User: How does this starting design, a 94-residue minibinder, sit on its target, the HTH-type transcriptional repressor NicR from Actinomycetota?

Target: MRSDPEVLATDLRACLGPLLRRLRQAKVDDELTPSQTAVLVRLYREGPSTSSALAVAEGVRPQSMGAIVAALVARGLVVRAPDPADGRRVVLSLSDTGRDGVRGARRERSRRLTAALRDELTADERALLAAAVPLLDRVSRRV

Starting design: SEEDLREYKAMLQRLKELRKQYKSGLKEYQAAQAAAADDDDDDSAANVAALKKKFQKALKKYNKMEEAIDDFALQLGDDDAKEYKDLFKDIVSR

Reply: All the structures and changes in binding described here are computed, not measured. The binder's second helix supplies most of the interface. Its Glu66, Glu67, Asp70 and Asp71 form salt bridges along a target helix bearing Arg99, Arg103 and Arg106, while its Asn63 hydrogen bonds to target Tyr44 and Arg99. The first helix rests against target loops at Pro48, Asp83 and Ala85, and the third places Phe88 against target Arg103.

Each step is compared with the reference, meaning the best design so far.

User: What does Ala34Lys do in the binder's first helix?

Reply: Ala34Lys is predicted to stabilize the complex, and it joins the reference. The alanine rests on target Ala85, whereas the lysine only grazes Pro84 and Ala85. Elsewhere, binder Gln30 shifts from target Asp83 to Pro84, binder Ala37 meets target Ala85, and binder Phe55 reaches target Pro48. A positive charge may suit this aspartate-bearing loop, but no salt bridge appears, so the lysine's own contacts explain little.

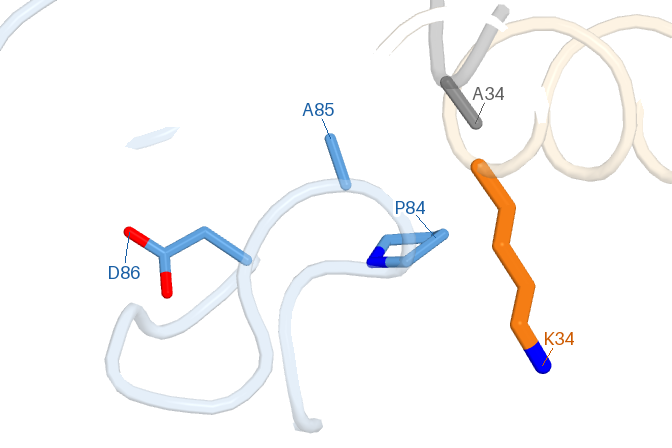
Ala34Lys beside target Pro84, Ala85 and Asp86, with the old side chain gray, the new one orange and target residues blue. Only one of the repeated predictions is pictured each time, with dashes for its possible hydrogen bonds; only those that persist from model to model count as bonds in the text.

User: What about Leu59Asn in the second helix?

Reply: Leu59Asn is expected to hurt, so the leucine stays. Its packing against target Glu46 gives way to hydrogen bonds with the backbone of target Tyr44 and Arg45. Binder Gln56 also loses its bond to the Glu46 backbone, and the contacts just gained by Ala37 and Phe55 disappear. The new hydrogen bonds apparently do not repay those losses.

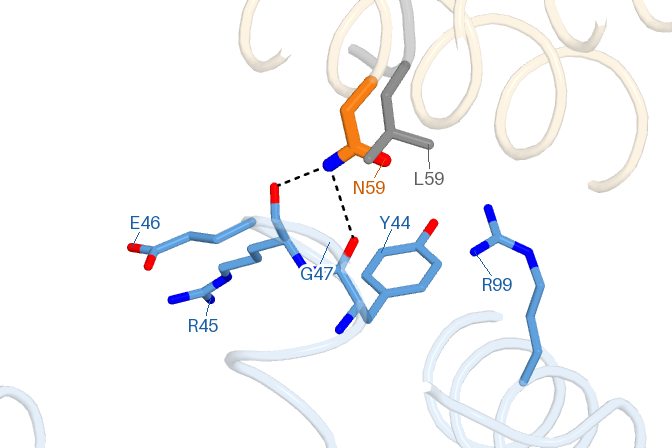
Leu59Asn with target Tyr44, Arg45 and Glu46.

User: How does Glu66Ala fare?

Reply: Predicted affinity is far lower with Glu66Ala, and the swap is dropped. The glutamate, in the second helix, forms salt bridges with target Arg99 and Arg103 and lies against the latter. Alanine has neither the charge nor the reach for this, which probably explains why the variant has no reliable predicted placement.

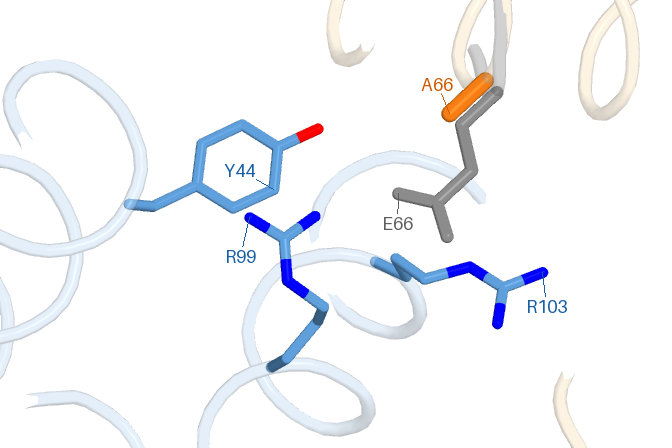
Glu66Ala overlaid on the reference pose, near target Tyr44, Arg99 and Arg103.

User: And Ala37Gln, back in the first helix?

Reply: Ala37Gln is predicted to destabilize the complex and is not kept. The alanine sits against target Ala85, while the glutamine merely brushes Asp86. Binder Lys34 settles onto Ala85, but binder Gln30 loses target Pro84. A small side chain may fit more easily beside this loop.

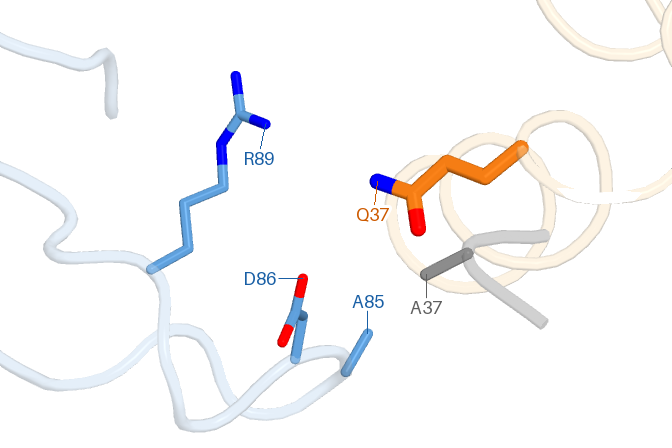
Ala37Gln with target Ala85, Asp86 and Arg89.

User: What happens with Asp71Gln?

Reply: Asp71Gln leaves predicted affinity about the same, so the reference keeps its aspartate. The salt bridge to target Arg106 goes, and the glutamine only skims target Ser110. However, binder Glu66 and Asp70 now pair with Arg106, and Glu66 takes over from binder Glu67 in hydrogen bonding to target Tyr44. Neighboring acids seem to cover for the missing charge.

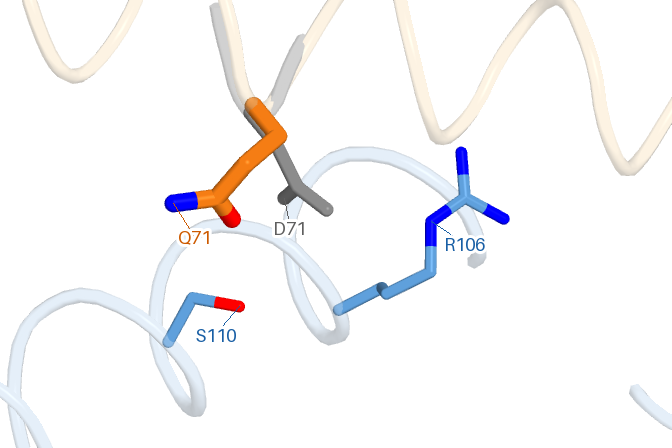
Asp71Gln with target Arg106 and Ser110.

User: What does the step to Asn63Asp bring?

Reply: Asn63Asp is expected to hurt badly and is set aside. The asparagine lies against target Tyr44 and hydrogen bonds to its backbone and to target Arg99. Aspartate is almost the same shape, but its side chain cannot donate a hydrogen bond. That may be the missing ingredient, though the variant's position is too uncertain to tell.

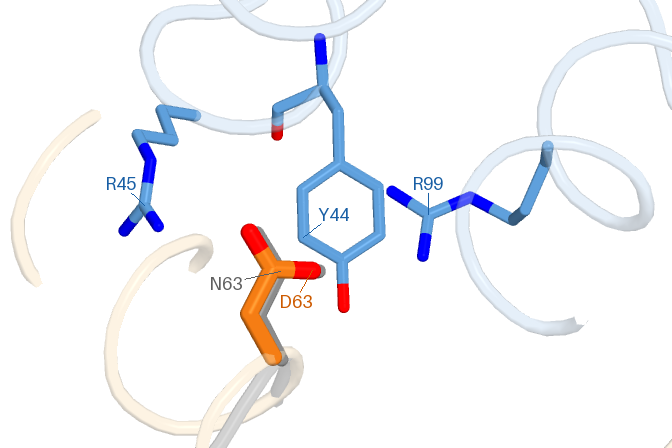
Asn63Asp overlaid on the reference pose, near target Tyr44, Arg45 and Arg99.

User: And Asp70Asn, two turns along the helix?

Reply: Asp70Asn is predicted to destabilize the complex greatly, so Asp70 remains. In the reference it nestles against target Arg103 and Arg107, forming salt bridges with both. With asparagine, no dependable arrangement emerges. Since the size hardly changes, the negative charge is probably what matters.

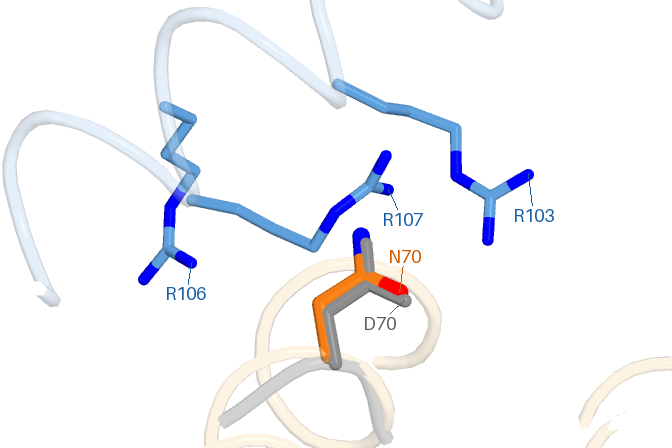
Asp70Asn overlaid on the reference pose, near target Arg103, Arg106 and Arg107.

User: How does Leu74Phe compare?

Reply: Leu74Phe has a much lower predicted affinity and is discarded. Near the end of the second helix, the leucine touches target Ser110 and Arg111, while the ring lies against Arg107 and Arg111. Binder Asp70 loses its packing with Arg107, and binder Ala37 leaves target Ala85. The bulkier ring may disturb how Asp70 meets its partner.

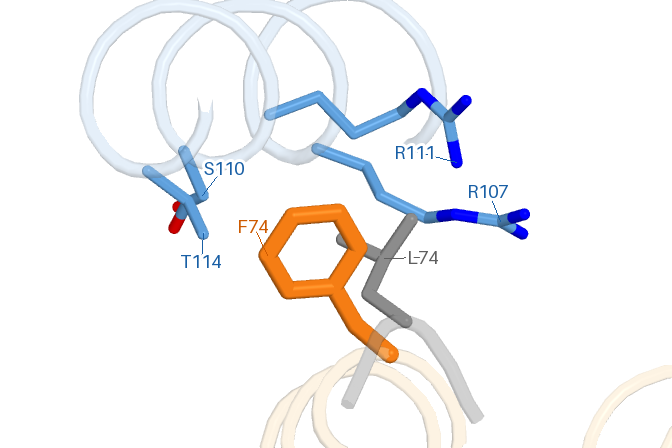
Leu74Phe with target Arg107, Ser110, Arg111 and Thr114.

User: What is the effect of Glu67Tyr?

Reply: Glu67Tyr is expected to hurt severely, and the reference stands. The glutamate hydrogen bonds to target Tyr44 and lies along target Arg106 in a salt bridge. The tyrosine variant cannot be placed with confidence. Lost charge, added bulk or both could be responsible.

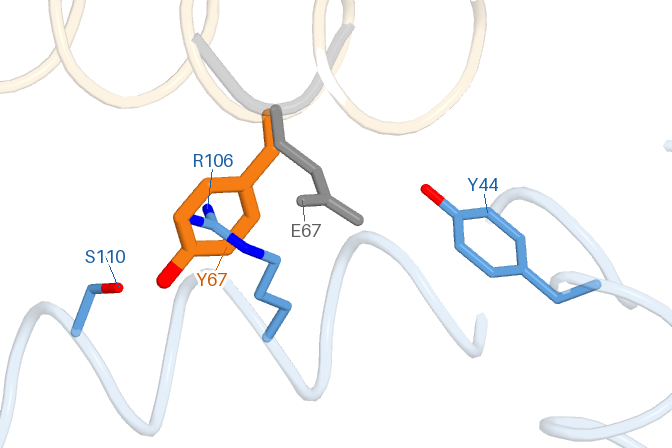
Glu67Tyr overlaid on the reference pose, near target Tyr44, Arg106 and Ser110.

User: Returning to binder position 71, what about Asp71Leu?

Reply: Predicted affinity is far lower with Asp71Leu, so it is not carried forward. The salt bridge to target Arg106 is no longer possible, and the binder's placement becomes uncertain. Charge loss alone cannot explain this, because glutamine is tolerated. More likely, a branched, greasy side chain suits these polar surroundings poorly.

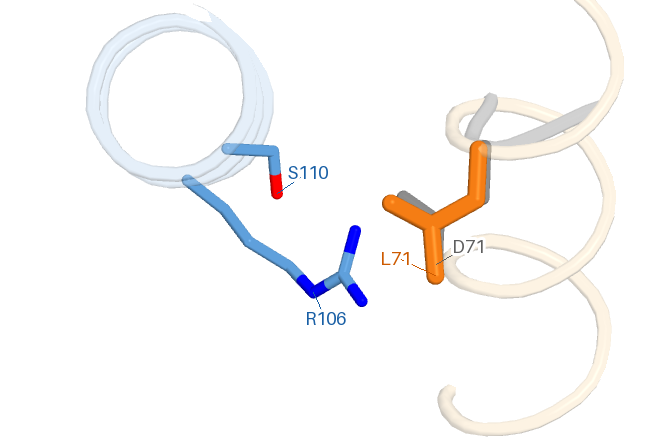
Asp71Leu overlaid on the reference pose, near target Arg106 and Ser110.

User: What does Phe88Leu do in the third helix?

Reply: Phe88Leu is predicted to destabilize the complex strongly, so the ring stays. Phenylalanine rests against target Arg103, which leucine scarcely reaches. An aromatic face is a good partner for arginine, and here it may also steady Arg103 for its salt bridges with binder Glu66 and Asp70.

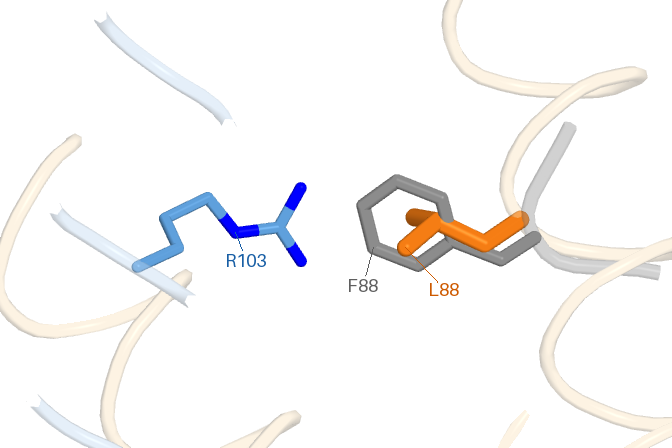
Phe88Leu with target Arg103.

User: How about Glu67Asp?

Reply: Glu67Asp gives a far lower predicted affinity and is dropped. No trustworthy arrangement emerges to replace the glutamate's contacts with target Tyr44 and Arg106. Aspartate keeps the charge but is one carbon shorter. Taken with the tyrosine result, this suggests that the position needs an acid with enough reach.

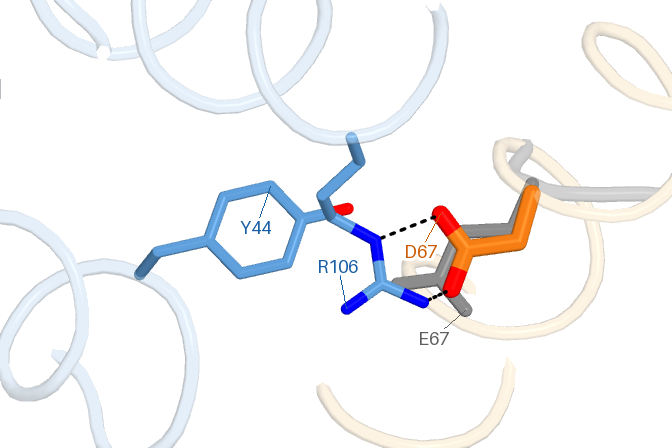
Glu67Asp with target Tyr44 and Arg106.

User: What comes of Asn63Tyr?

Reply: Asn63Tyr is expected to hurt a great deal, and the asparagine is retained. A large ring replaces the compact amide linking target Tyr44 and Arg99, and the prediction leaves the binder's position unresolved. With aspartate also faring poorly, the site seems to need both small size and an amide's hydrogen bonding pattern.

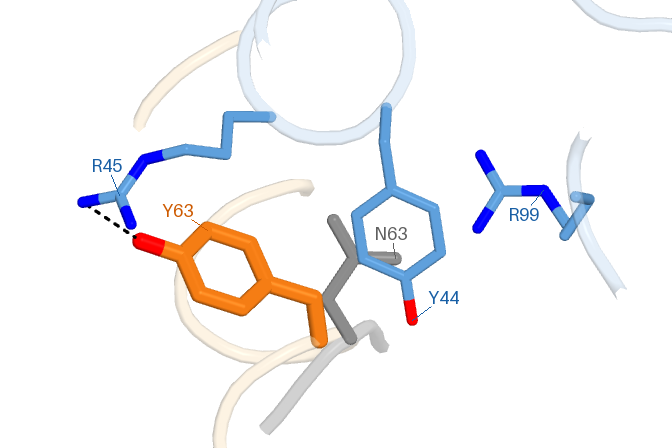
Asn63Tyr with target Tyr44, Arg45 and Arg99.

User: And the swap Glu66Val?

Reply: Glu66Val is predicted to destabilize the complex severely, leaving the reference unchanged. Valine offers more nonpolar surface than alanine, but it cannot replace the salt bridges to target Arg99 and Arg103 either, and again no convincing placement appears. Both swaps point toward a long, negatively charged side chain here.

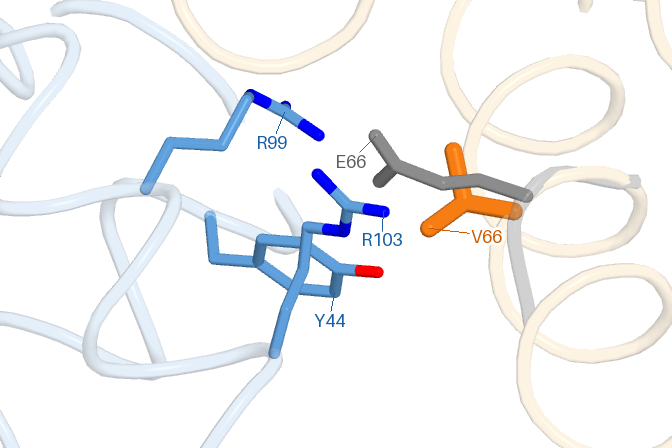
Glu66Val overlaid on the reference pose, near target Tyr44, Arg99 and Arg103.

User: What happens with Leu74Asp?

Reply: Predicted affinity is higher with Leu74Asp, which joins Lys34 in the reference. Packing against target Ser110 and Arg111 is exchanged for a salt bridge with target Arg107, extending the binder's acidic stripe. That is a plausible source of the gain, although the first helix's contacts shift too. Binder Gln33 hydrogen bonds to target Arg89, and Lys34 meets target Asp86 while coming near the like-charged Arg88. Binder Gln30 and Ala37 lose target Pro84 and Ala85, respectively.

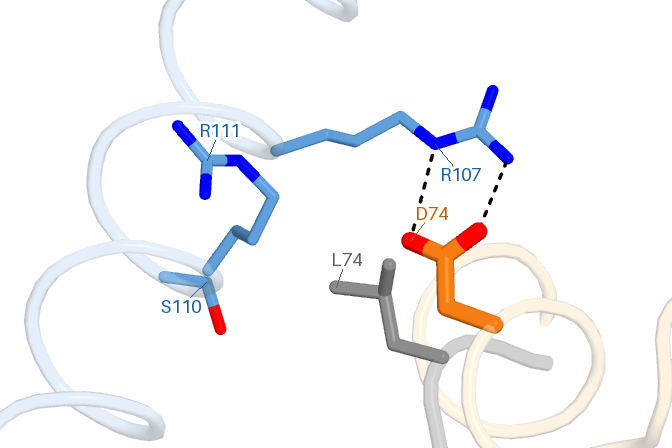
Leu74Asp with target Arg107, Ser110 and Arg111.

User: How does Asp71Ser fare on that background?

Reply: Asp71Ser is expected to hurt, so the aspartate stays. Serine gives up the salt bridge to target Arg106 and makes no lasting contact with the target. Binder Asp74 gains a bridge to target Arg111, and the hydrogen bond to target Tyr44 passes from binder Glu67 to Glu66. Unlike in the glutamine variant, no neighbor forms a new bridge to Arg106, which may explain the difference.

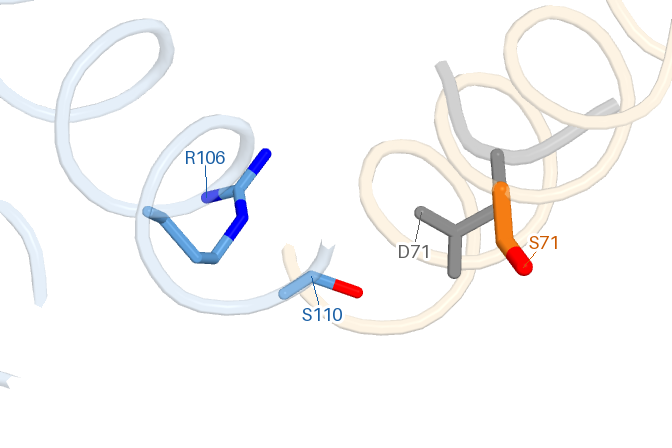
Asp71Ser with target Arg106 and Ser110.

User: Which design comes out best overall?

Reply: It is Ala34Lys/Leu74Asp, with a confidently modelled interface and a predicted affinity far higher than the starting design's.

Final design: SEEDLREYKAMLQRLKELRKQYKSGLKEYQAAQKAAADDDDDDSAANVAALKKKFQKALKKYNKMEEAIDDFADQLGDDDAKEYKDLFKDIVSR

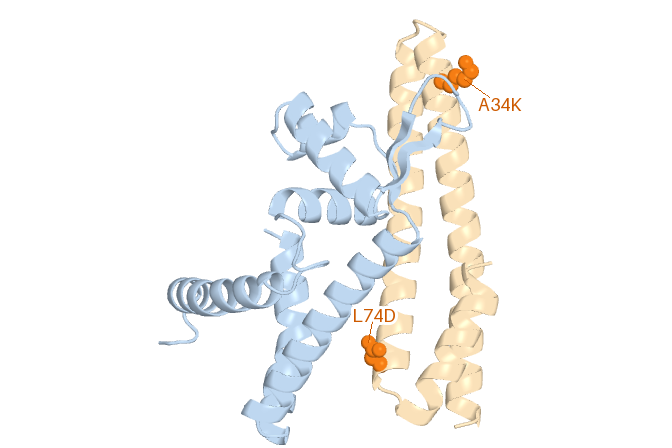
The whole final complex, with the target pale blue, the binder pale orange and the Ala34Lys/Leu74Asp side chains as orange spheres.

User: What does this target want from a binder?

Reply: The predictions favor an acidic helix face matched to the target's row of arginines. Binder Glu66 pairs with target Arg99 and Arg103, Asp70 with Arg103, and Asp74 with Arg107, while Glu67 reaches both Tyr44 and Arg106 on the target. Binder position 71, facing Arg106, accepts aspartate or, as tried alongside Leu74, glutamine.

Around those charges, the predictions favor a compact amide at binder position 63, an aromatic ring at 88 against target Arg103, and leucine at 59 against target Glu46. Beside the target's Ala85 loop, they prefer lysine at 34 and a small alanine at 37.

They argue against removing the acids at 66, 67 or 70, putting bulky rings at 63, 67 or 74, and using leucine or serine at 71. Even swaps that look conservative, such as Asn63Asp, Glu67Asp and Asp70Asn, carry large predicted costs, suggesting that the center of this interface needs charge, length and hydrogen bonding to match together.